Client: Which surface does this nanobody cover on its target, a PepSY domain-containing protein from Methyloceanibacter?

The target sequence is MRILITAFALMFAMTTASFATDEALTEEQVEGVQTAIKAMGCTVEDTDIEMEKSGYEAEDVVCEDDVQYDVYLDKDFKVTNKVKED

The starting nanobody is QVQLQESGGGLVQAGGSLRLSCAASGITISNNQLAWYRQTPGKQRERIAIILVDGKTLYVDSVKGRFTISRDDAKNTMYLQMNSLIPEDTAVYYCNLVRIANFESSDFWGRGTQVTVSS

Predicted complex (target, then binder):
């Protein structure tokens, strides 16, 4: 009596779908703004970055003098304006 | 005194490859934002690939997986490797360098190089 036990179910591992896109900004957009703000010698929280019609606004940007600014960038991450907060 | 000079454009058959070069003078490419743009007649110039100041690269969807932006700091030159070319890639290609300092952006442009992809 020969018993051949073949045990295999083919298991499909479904890869997780990656879905960062129902937010206002992608990770790439946040990275682009963050690198520009860092190049200015300043810092900003990711949650203070907003998409605008013509680019981005970074709010509550803190620079060396501990003064806060609103910083505006175009879609190519070029700084277009800065407004001091009092 | 800052100059960017593209080279490597030309005529290529669909499915082919081409490598563009952008040699910089009067400024170093290190620690600056670098990009390739392209423009077809009747359309606005579009950014297709970028190296951010921290070295991260980003691409538009239409070239992702086919084009690779890179740089060689020792040669002060950036590159665009273009593979699997299609006729829709036909355009004038421009290199761009952006310096961000003192809350200002200064950008510099090459003259452009023509890439033509025949079917």
């Amino acid at each position: 009596m020969r018993i051949l036990i073949t045990a295999f179910a083919l298991m499909f591992a479904m890869t997780t779908a990656s879905f960062a896109t129902d937010e206002a900004l992608t990770e790439e957009q946040v990275e682009g703004v963050q690198t520009a703000i860092k190049a200015m010698g300043c810092t900003v929280e990711d949650t203070d970055i907003e998409m605008e019609k013509s680019g981005y606004e970074a709010e509550d940007v803190v620079c060396e003098d501990d003064v806060q600014y609103d910083v505006y960038l175009d879609k190519d991450f070029k700084v277009t304006n800065k407004v001091k907060e009092d | 005194q800052v100059q960017l000079q593209e080279s490597g454009g030309g005529l290529v058959q669909a499915g082919g490859s081409l490598r563009l070069s952008c040699a910089a003078s009067g400024i170093t490419i290190s620690n600056n934002q670098l990009a390739w743009y392209r423009q077809t007649p009747g359309k606005q110039r579009e950014r297709i690939a970028i190296i951010l100041v921290d070295g991260k690269t980003l691409y538009v969807d239409s070239v992702k997986g086919r084009f690779t932006i890179s740089r060689d700091d020792a040669k002060n030159t950036m590159y665009l490797q273009m593979n699997s070319l299609i006729p829709e890639d036909t355009a004038v290609y421009y290199c761009n360098l952006v310096r961000i300092a003192n809350f200002e952006s200064s950008d510099f442009w090459g003259r452009g190089t023509q890439v033509t992809v025949s079917s």

Consultant: It covers a helical stretch of the target from E28 to M40, the neighbouring segment from K75 to V79, and a patch around C42, C63 and K82. The binder's CDR2 lies against the helix, its framework residues Y37 and R47 meet the target's D76, and its CDR3 reaches from K78 across to M40. Numbering is sequential along each chain and follows no antibody scheme. All the structures and binding effects here are computed predictions, and none is a measurement.

Client: Take the starting design as the template, meaning the best so far. What does D54->G/S105->R do?

Consultant: This mutant is predicted to bind far worse. In the template, the binder's D54 in CDR2 rests on the target's T35, while its S105 in CDR3 hydrogen-bonds to the backbone of the target's V79. The mutant has no reliable modelled placement, so its contacts cannot be read, and neither mutation can be blamed alone.

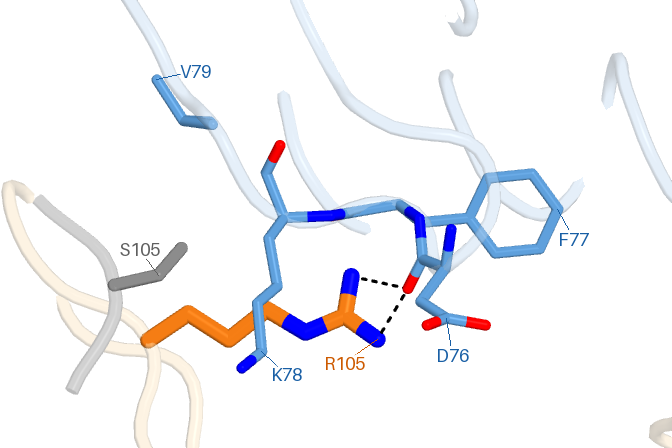
S105->R is shown near the target's K78 and V79, with the old side chain gray, the new one orange and target residues blue. Each close-up shows one of several predicted models, with close polar atoms joined by dashes; the text goes by what most predictions agree on, which may be fewer bonds.

Client: What about V98->D in CDR3?

Consultant: Predicted binding is about the same. Valine lies against the target's K78, whereas aspartate only grazes F77 and K78, despite a charge that might suit lysine. The binder's N96 gains a hydrogen bond to K78, and its R47 loses one to the target's K75 backbone. These changes may cancel, and V98 stays.

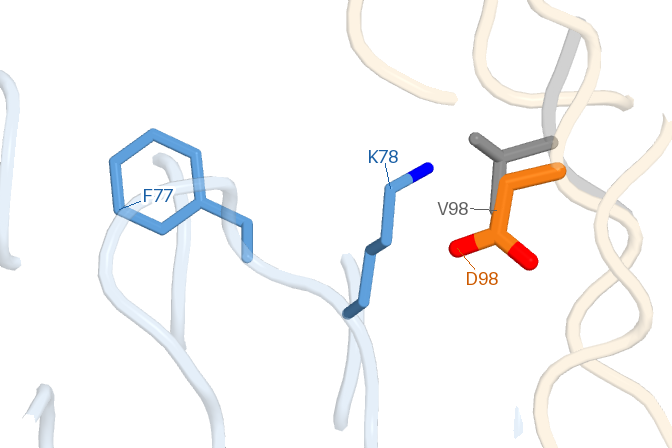
V98->D is shown beside the target's F77 and K78.

Client: And L58->G/F103->L?

Consultant: The pair underperforms in silico. Glycine at CDR2 position 58 gives up most of leucine's contact with the target's E28. In CDR3, leucine at 103 keeps the target's M40, C63 and K82 but exchanges C42 for Y69, while the binder's I50 settles against F77. Both mutations remove nonpolar bulk, and this mutant cannot separate their effects.

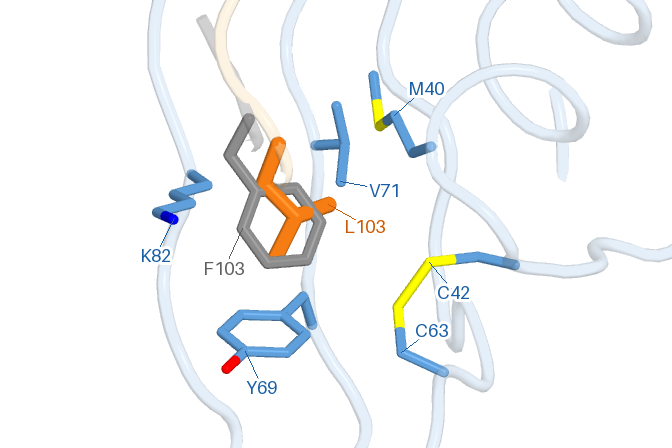
F103->L is shown among the target's M40, C42, C63, Y69 and K82.

Client: How does S105->L fare?

Consultant: It is expected to be a much weaker binder, with no dependable bound arrangement. Leucine has no side-chain group to replace serine's hydrogen bond to the target's V79 backbone. That is a plausible cause, although an awkward fit of the branched side chain could also contribute.

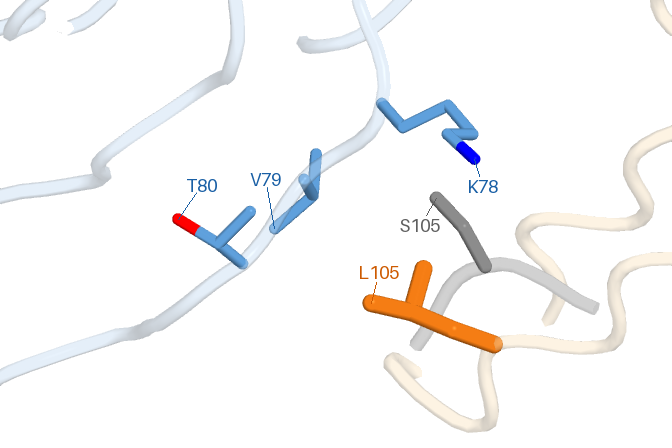
S105->L is shown beside the target's K78, V79 and T80.

Client: What happens with T57->K in CDR2?

Consultant: The prediction is essentially unchanged. Neither threonine nor lysine makes lasting contact with the target, so the added charge has no evident partner. The starting design remains the template.

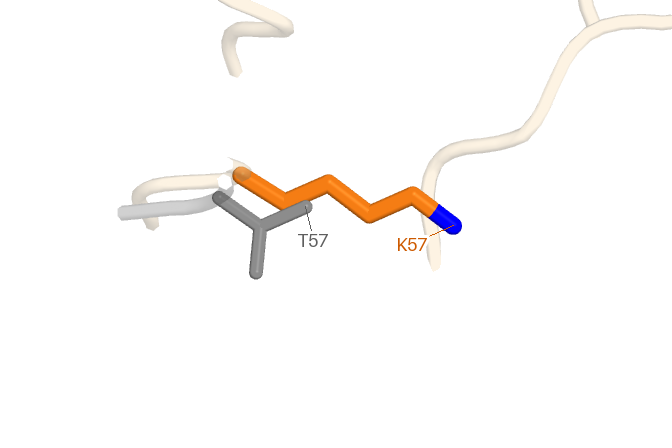
T57->K is shown with no target residue close enough to draw.

Client: What about D54->N?

Consultant: This mutant outperforms the template in silico. Aspartate places a negative charge near the target's E31. Asparagine is similar in size but neutral, and it hydrogen-bonds to E31 and T35 while still resting on T35. The binder's V53 also comes against T35. Replacing repulsion with hydrogen bonding probably explains the gain, and N54 enters the template.

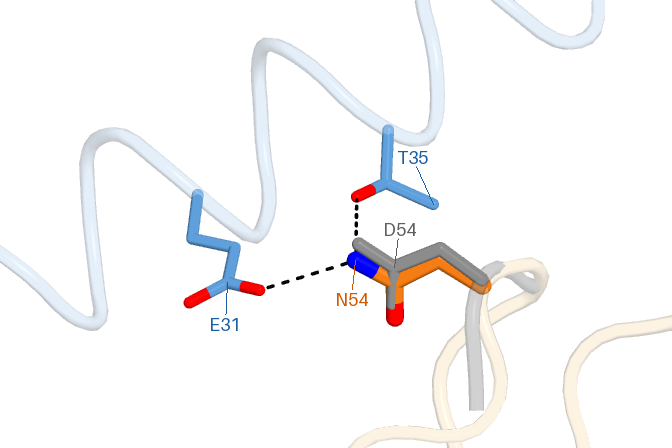
D54->N is shown beside the target's E31 and T35.

Client: With N54 in place, what does D107->Y do in CDR3?

Consultant: It is predicted to bind far worse. Aspartate forms a salt bridge with the target's K78. Tyrosine still touches K78, lies against D76 and hydrogen-bonds to D74 and D76, but it cannot pair charges. The binder's Y37 also loses a hydrogen bond to K78, its R47 loses packing on D76, and its F103 leaves C42. New contacts from the binder's I50 and S105 apparently do not compensate.

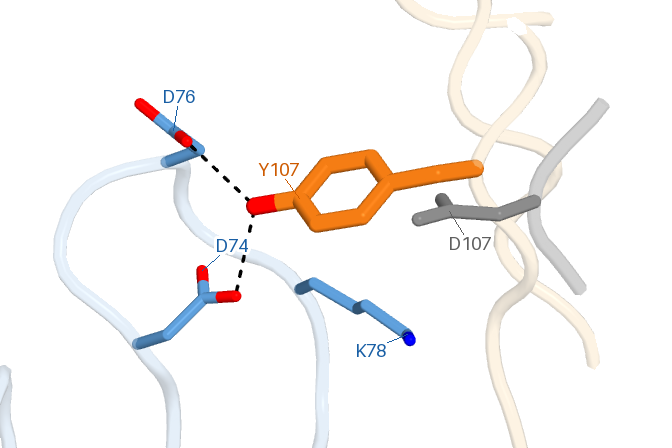
D107->Y is shown with the target's D74, D76 and K78.

Client: And L52->F in CDR2?

Consultant: A much weaker binder is expected. Leucine nestles among the target's E31, G32, T35 and F77, where the helix meets the loop. With phenylalanine, the complex has no convincing predicted arrangement. I infer that the larger, rigid ring fits this space poorly, though there are no contacts to confirm it.

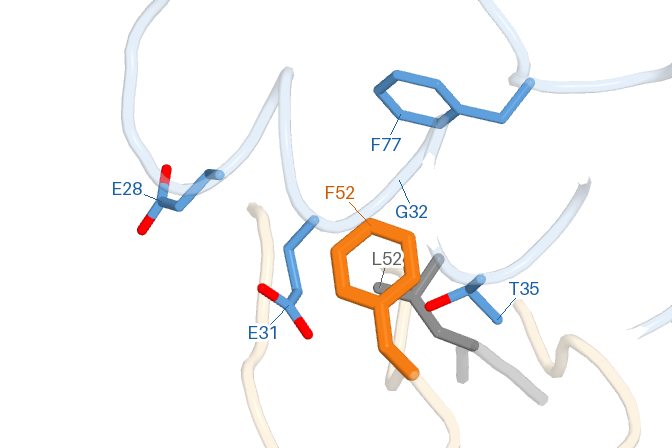
L52->F is shown among the target's E31, G32, T35 and F77.

Client: What does D107->Q give?

Consultant: It underperforms by a wide margin in silico. Glutamine is polar but neutral, so it cannot form the salt bridge with the target's K78, and the binder's placement becomes uncertain. Tyrosine and glutamine differ greatly in shape yet both fare badly, which points to the missing negative charge.

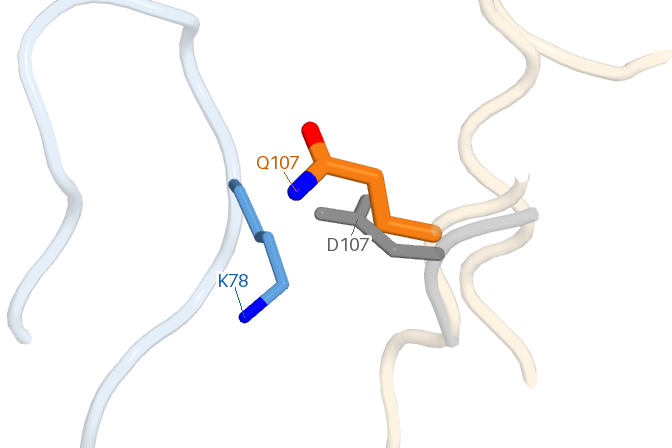
D107->Q is shown beside the target's K78.

Client: How about L52->M?

Consultant: Methionine is predicted to bind much worse. Of leucine's partners on the target, it keeps only E31 and loses G32, T35 and F77. The binder's I50 and L58 pick up contact with F77, apparently to little benefit. Together with phenylalanine, this suggests that the site needs leucine's compact, branched shape as well as its nonpolar character.

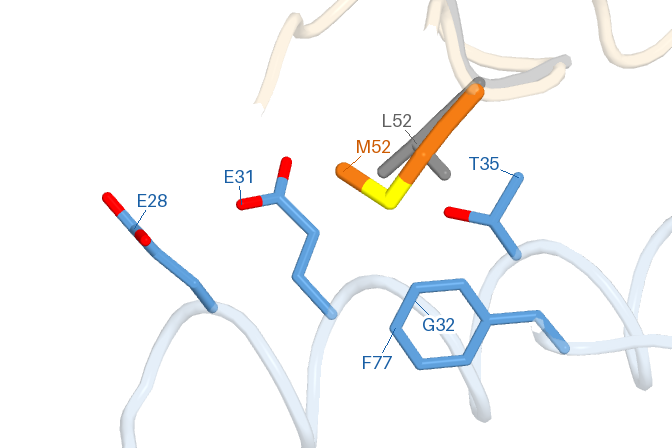
L52->M is shown among the target's E31, G32, T35 and F77.

Client: What does F103->L do by itself?

Consultant: Modelled binding stays about level. Leucine keeps the target's M40 and K82, loses C42 and C63, and gains Y69 and a backbone hydrogen bond to K82. The binder's S105 also comes against V79. The patch seems to accept either nonpolar residue, which makes L58->G the likelier cause of the earlier pair's decline, although that template was different. F103 stays.

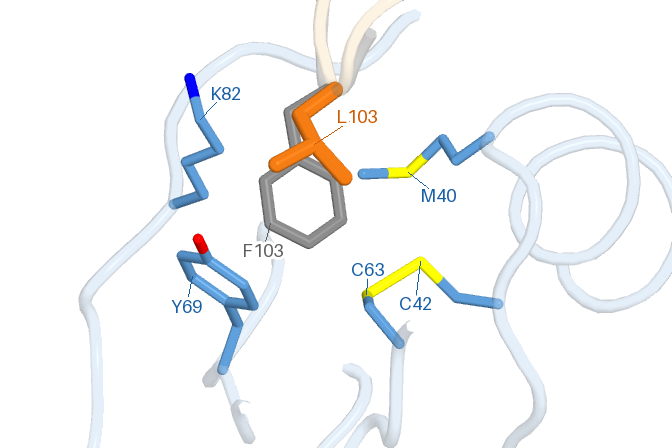
F103->L is shown with the target's M40, C42, C63, Y69 and K82.

Client: And S105->Q?

Consultant: This one is expected to be a stronger binder. Glutamine keeps the hydrogen bond to the target's V79 backbone, and its longer side chain also lies along K78 and V79. Elsewhere, the binder's L58 gains F77, while its V53 contact and N54 hydrogen bond with T35 drop away. Leucine fared badly at 105, so the benefit probably comes from combining reach with a suitable polar tip. The template now carries N54 and Q105.

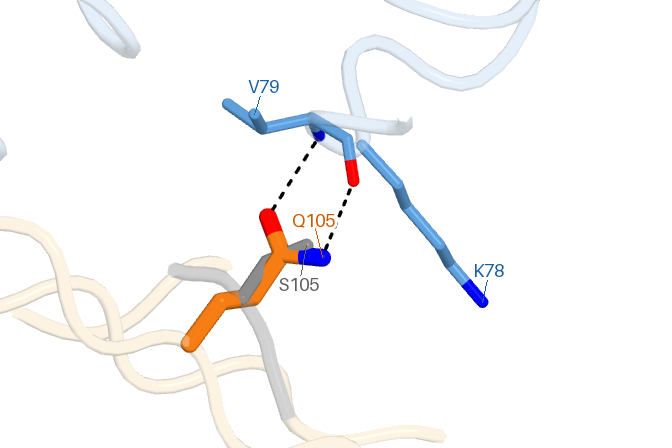
S105->Q is shown beside the target's K78 and V79.

Client: What comes of A101->E/Q105->M, both in CDR3?

Consultant: The mutant is predicted to bind worse. Methionine still lies along the target's K78 and V79 but lacks the hydrogen bond to the V79 backbone. Glutamate at 101 loses alanine's faint contact with the target's A39 and finds no steady partner. The missing hydrogen bond fits the other results at 105, but the glutamate may share responsibility.

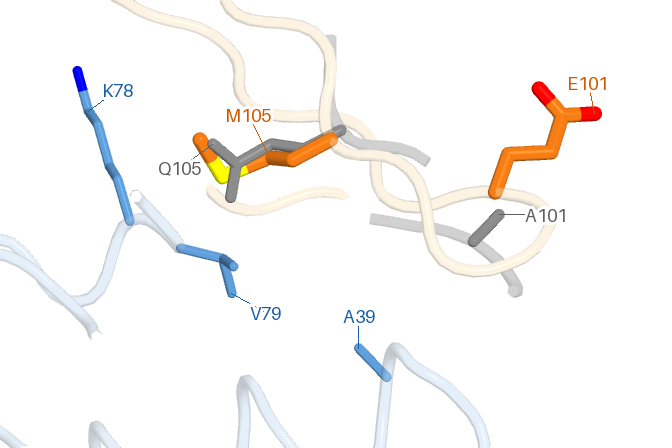
A101->E/Q105->M is shown with the target's A39, K78 and V79.

Client: What about S30->K in CDR1?

Consultant: It performs about equally in silico. Neither side chain engages the target consistently. The binder's V53 and N54 recover their packing and hydrogen bond with the target's T35, yet the outcome hardly moves, so those interactions may be marginal. S30 is kept.

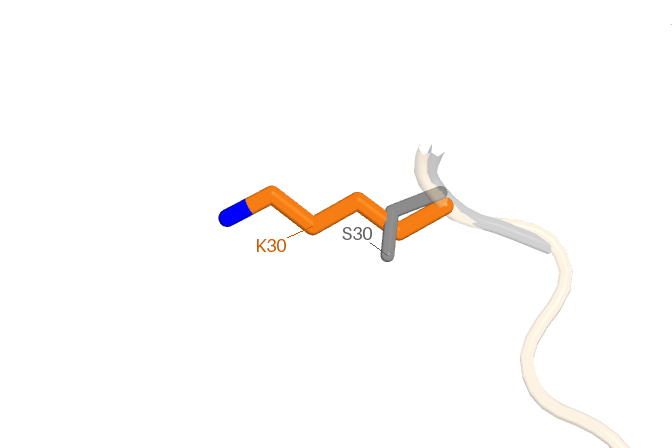
S30->K is shown with no target residue near enough to draw.

Client: Does T57->K behave differently on the present template?

Consultant: No, predicted binding again holds steady. Position 57 still has no persistent target contact with either residue, even though the binder's K56 and L58 on either side belong to the interface. Threonine stays.

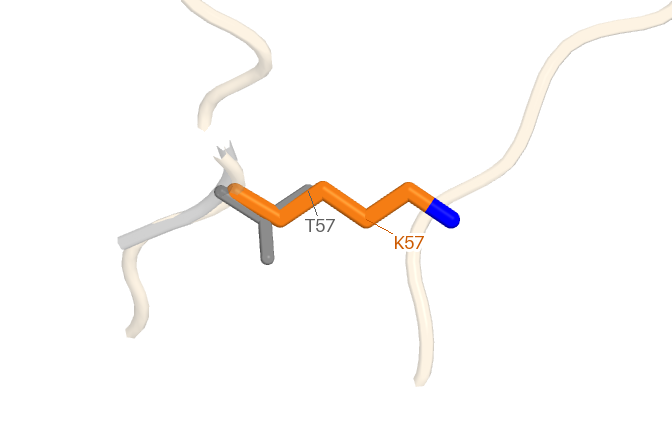
T57->K is shown without any target residue in drawing range.

Client: And I50->T/F103->L?

Consultant: The combination is expected to be a far weaker binder. Isoleucine in CDR2 only brushes the target's D76 and F77, and the smaller, polar threonine loses even that. Leucine at 103 keeps M40 and the backbone hydrogen bond to K82 but loses C42, C63 and Y69. Since F103->L alone was neutral on an earlier template, suspicion falls on I50->T or the combination. I50 may support neighbouring binder residues, but its light target contacts do not explain so large a drop.

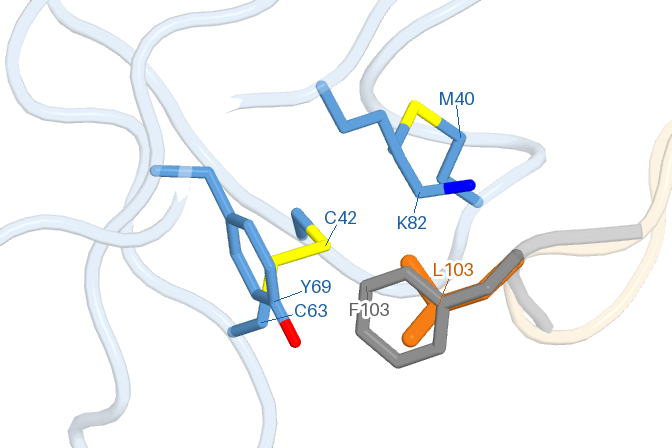
F103->L is shown near the target's M40, C42, C63, Y69 and K82.

Client: What does A101->M do?

Consultant: There is no appreciable change in silico. Like alanine, methionine only skims the target's A39, although the binder's V53 regains contact with T35. The extra length seems to find nothing to fill, and A101 remains.

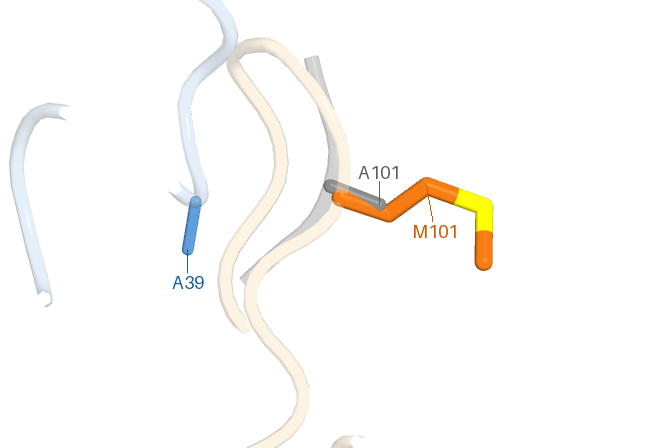
A101->M is shown beside the target's A39.

Client: How does I29->L/I100->F fare?

Consultant: It is predicted to bind better. Position 29 in CDR1 has no steady target contact before or after. In CDR3, phenylalanine covers the same target residues as isoleucine, namely A36, A39 and M40. The binder's F103 gains a backbone-to-backbone hydrogen bond with M40 and contact with V71. The broader ring may seat CDR3 better on this nonpolar part of the helix, but neither mutation is tested alone. Both enter the template.

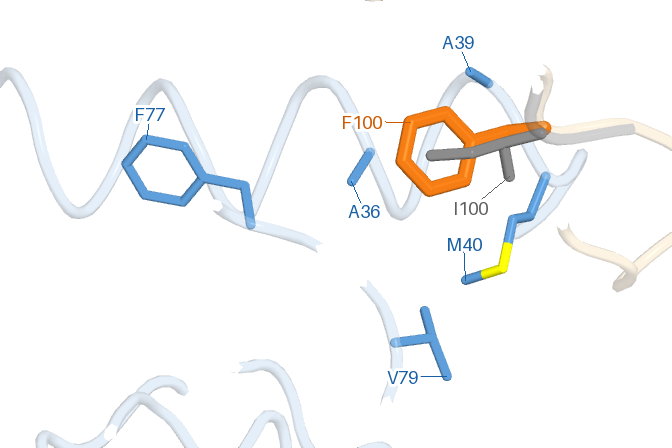
I100->F is shown with the target's A36, A39, M40, F77 and V79.

Client: And E104->D in CDR3?

Consultant: Expected binding is much the same. Both acidic side chains make only glancing contact with the target's M40 and K82, so shortening this one appears to matter little. E104 stays.

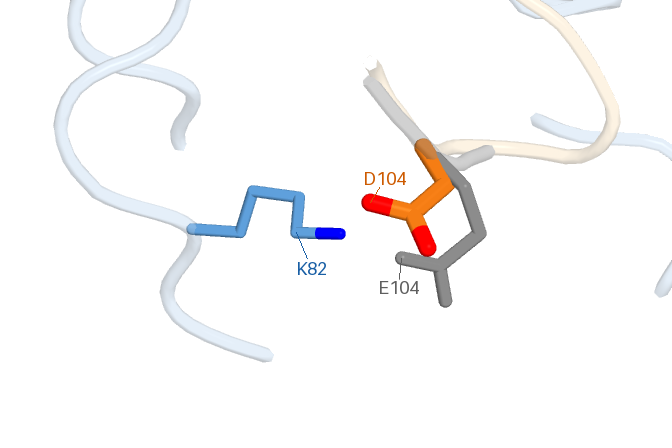
E104->D is shown near the target's K82.

Client: Which design is best overall?

Consultant: The one carrying I29->L/D54->N/I100->F/S105->Q. It is predicted to bind far better than the starting nanobody, and its interface is modelled with confidence.

Its sequence is QVQLQESGGGLVQAGGSLRLSCAASGITLSNNQLAWYRQTPGKQRERIAIILVNGKTLYVDSVKGRFTISRDDAKNTMYLQMNSLIPEDTAVYYCNLVRFANFEQSDFWGRGTQVTVSS

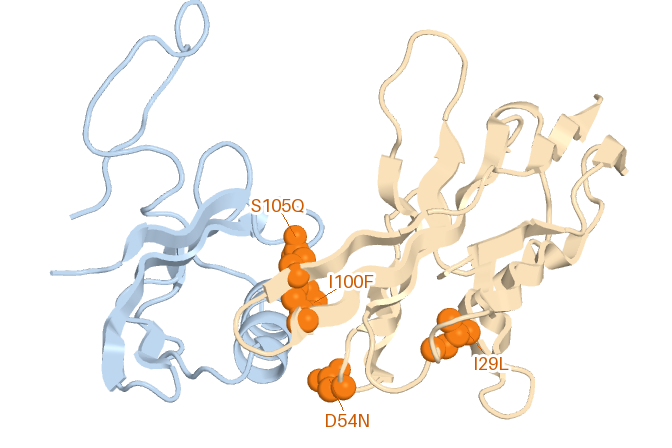
The whole final complex is shown with the target pale blue, the binder pale orange and the side chains that differ from the start as orange spheres.

Client: What does this target want from a binder?

Consultant: Along the target's helix, the predictions favor leucine at binder position 52, fitted against E31, G32 and F77, and a neutral hydrogen-bonding residue at 54 beside E31. Along the target's K78 and V79, they favor a negative charge at 107 and glutamine at 105, which both packs and bonds to the backbone. The binder's Q33, Y37 and R47 hold the target's D76 from start to finish, though none is varied.

The target's surface around A36, A39 and M40 suits nonpolar side chains, with phenylalanine at binder positions 100 and 103 in the best design and leucine tolerated as a lone change at 103. Keeping the binder's I50 and L58 looks prudent, on the evidence of paired mutations only. The substitutions tried singly at 30, 57, 98, 101 and 104 make little difference.

The predictions argue against an acid at 54 facing the target's E31, phenylalanine or methionine at 52, leucine and possibly methionine or arginine at 105, and giving up the charge at 107 that pairs with the target's K78.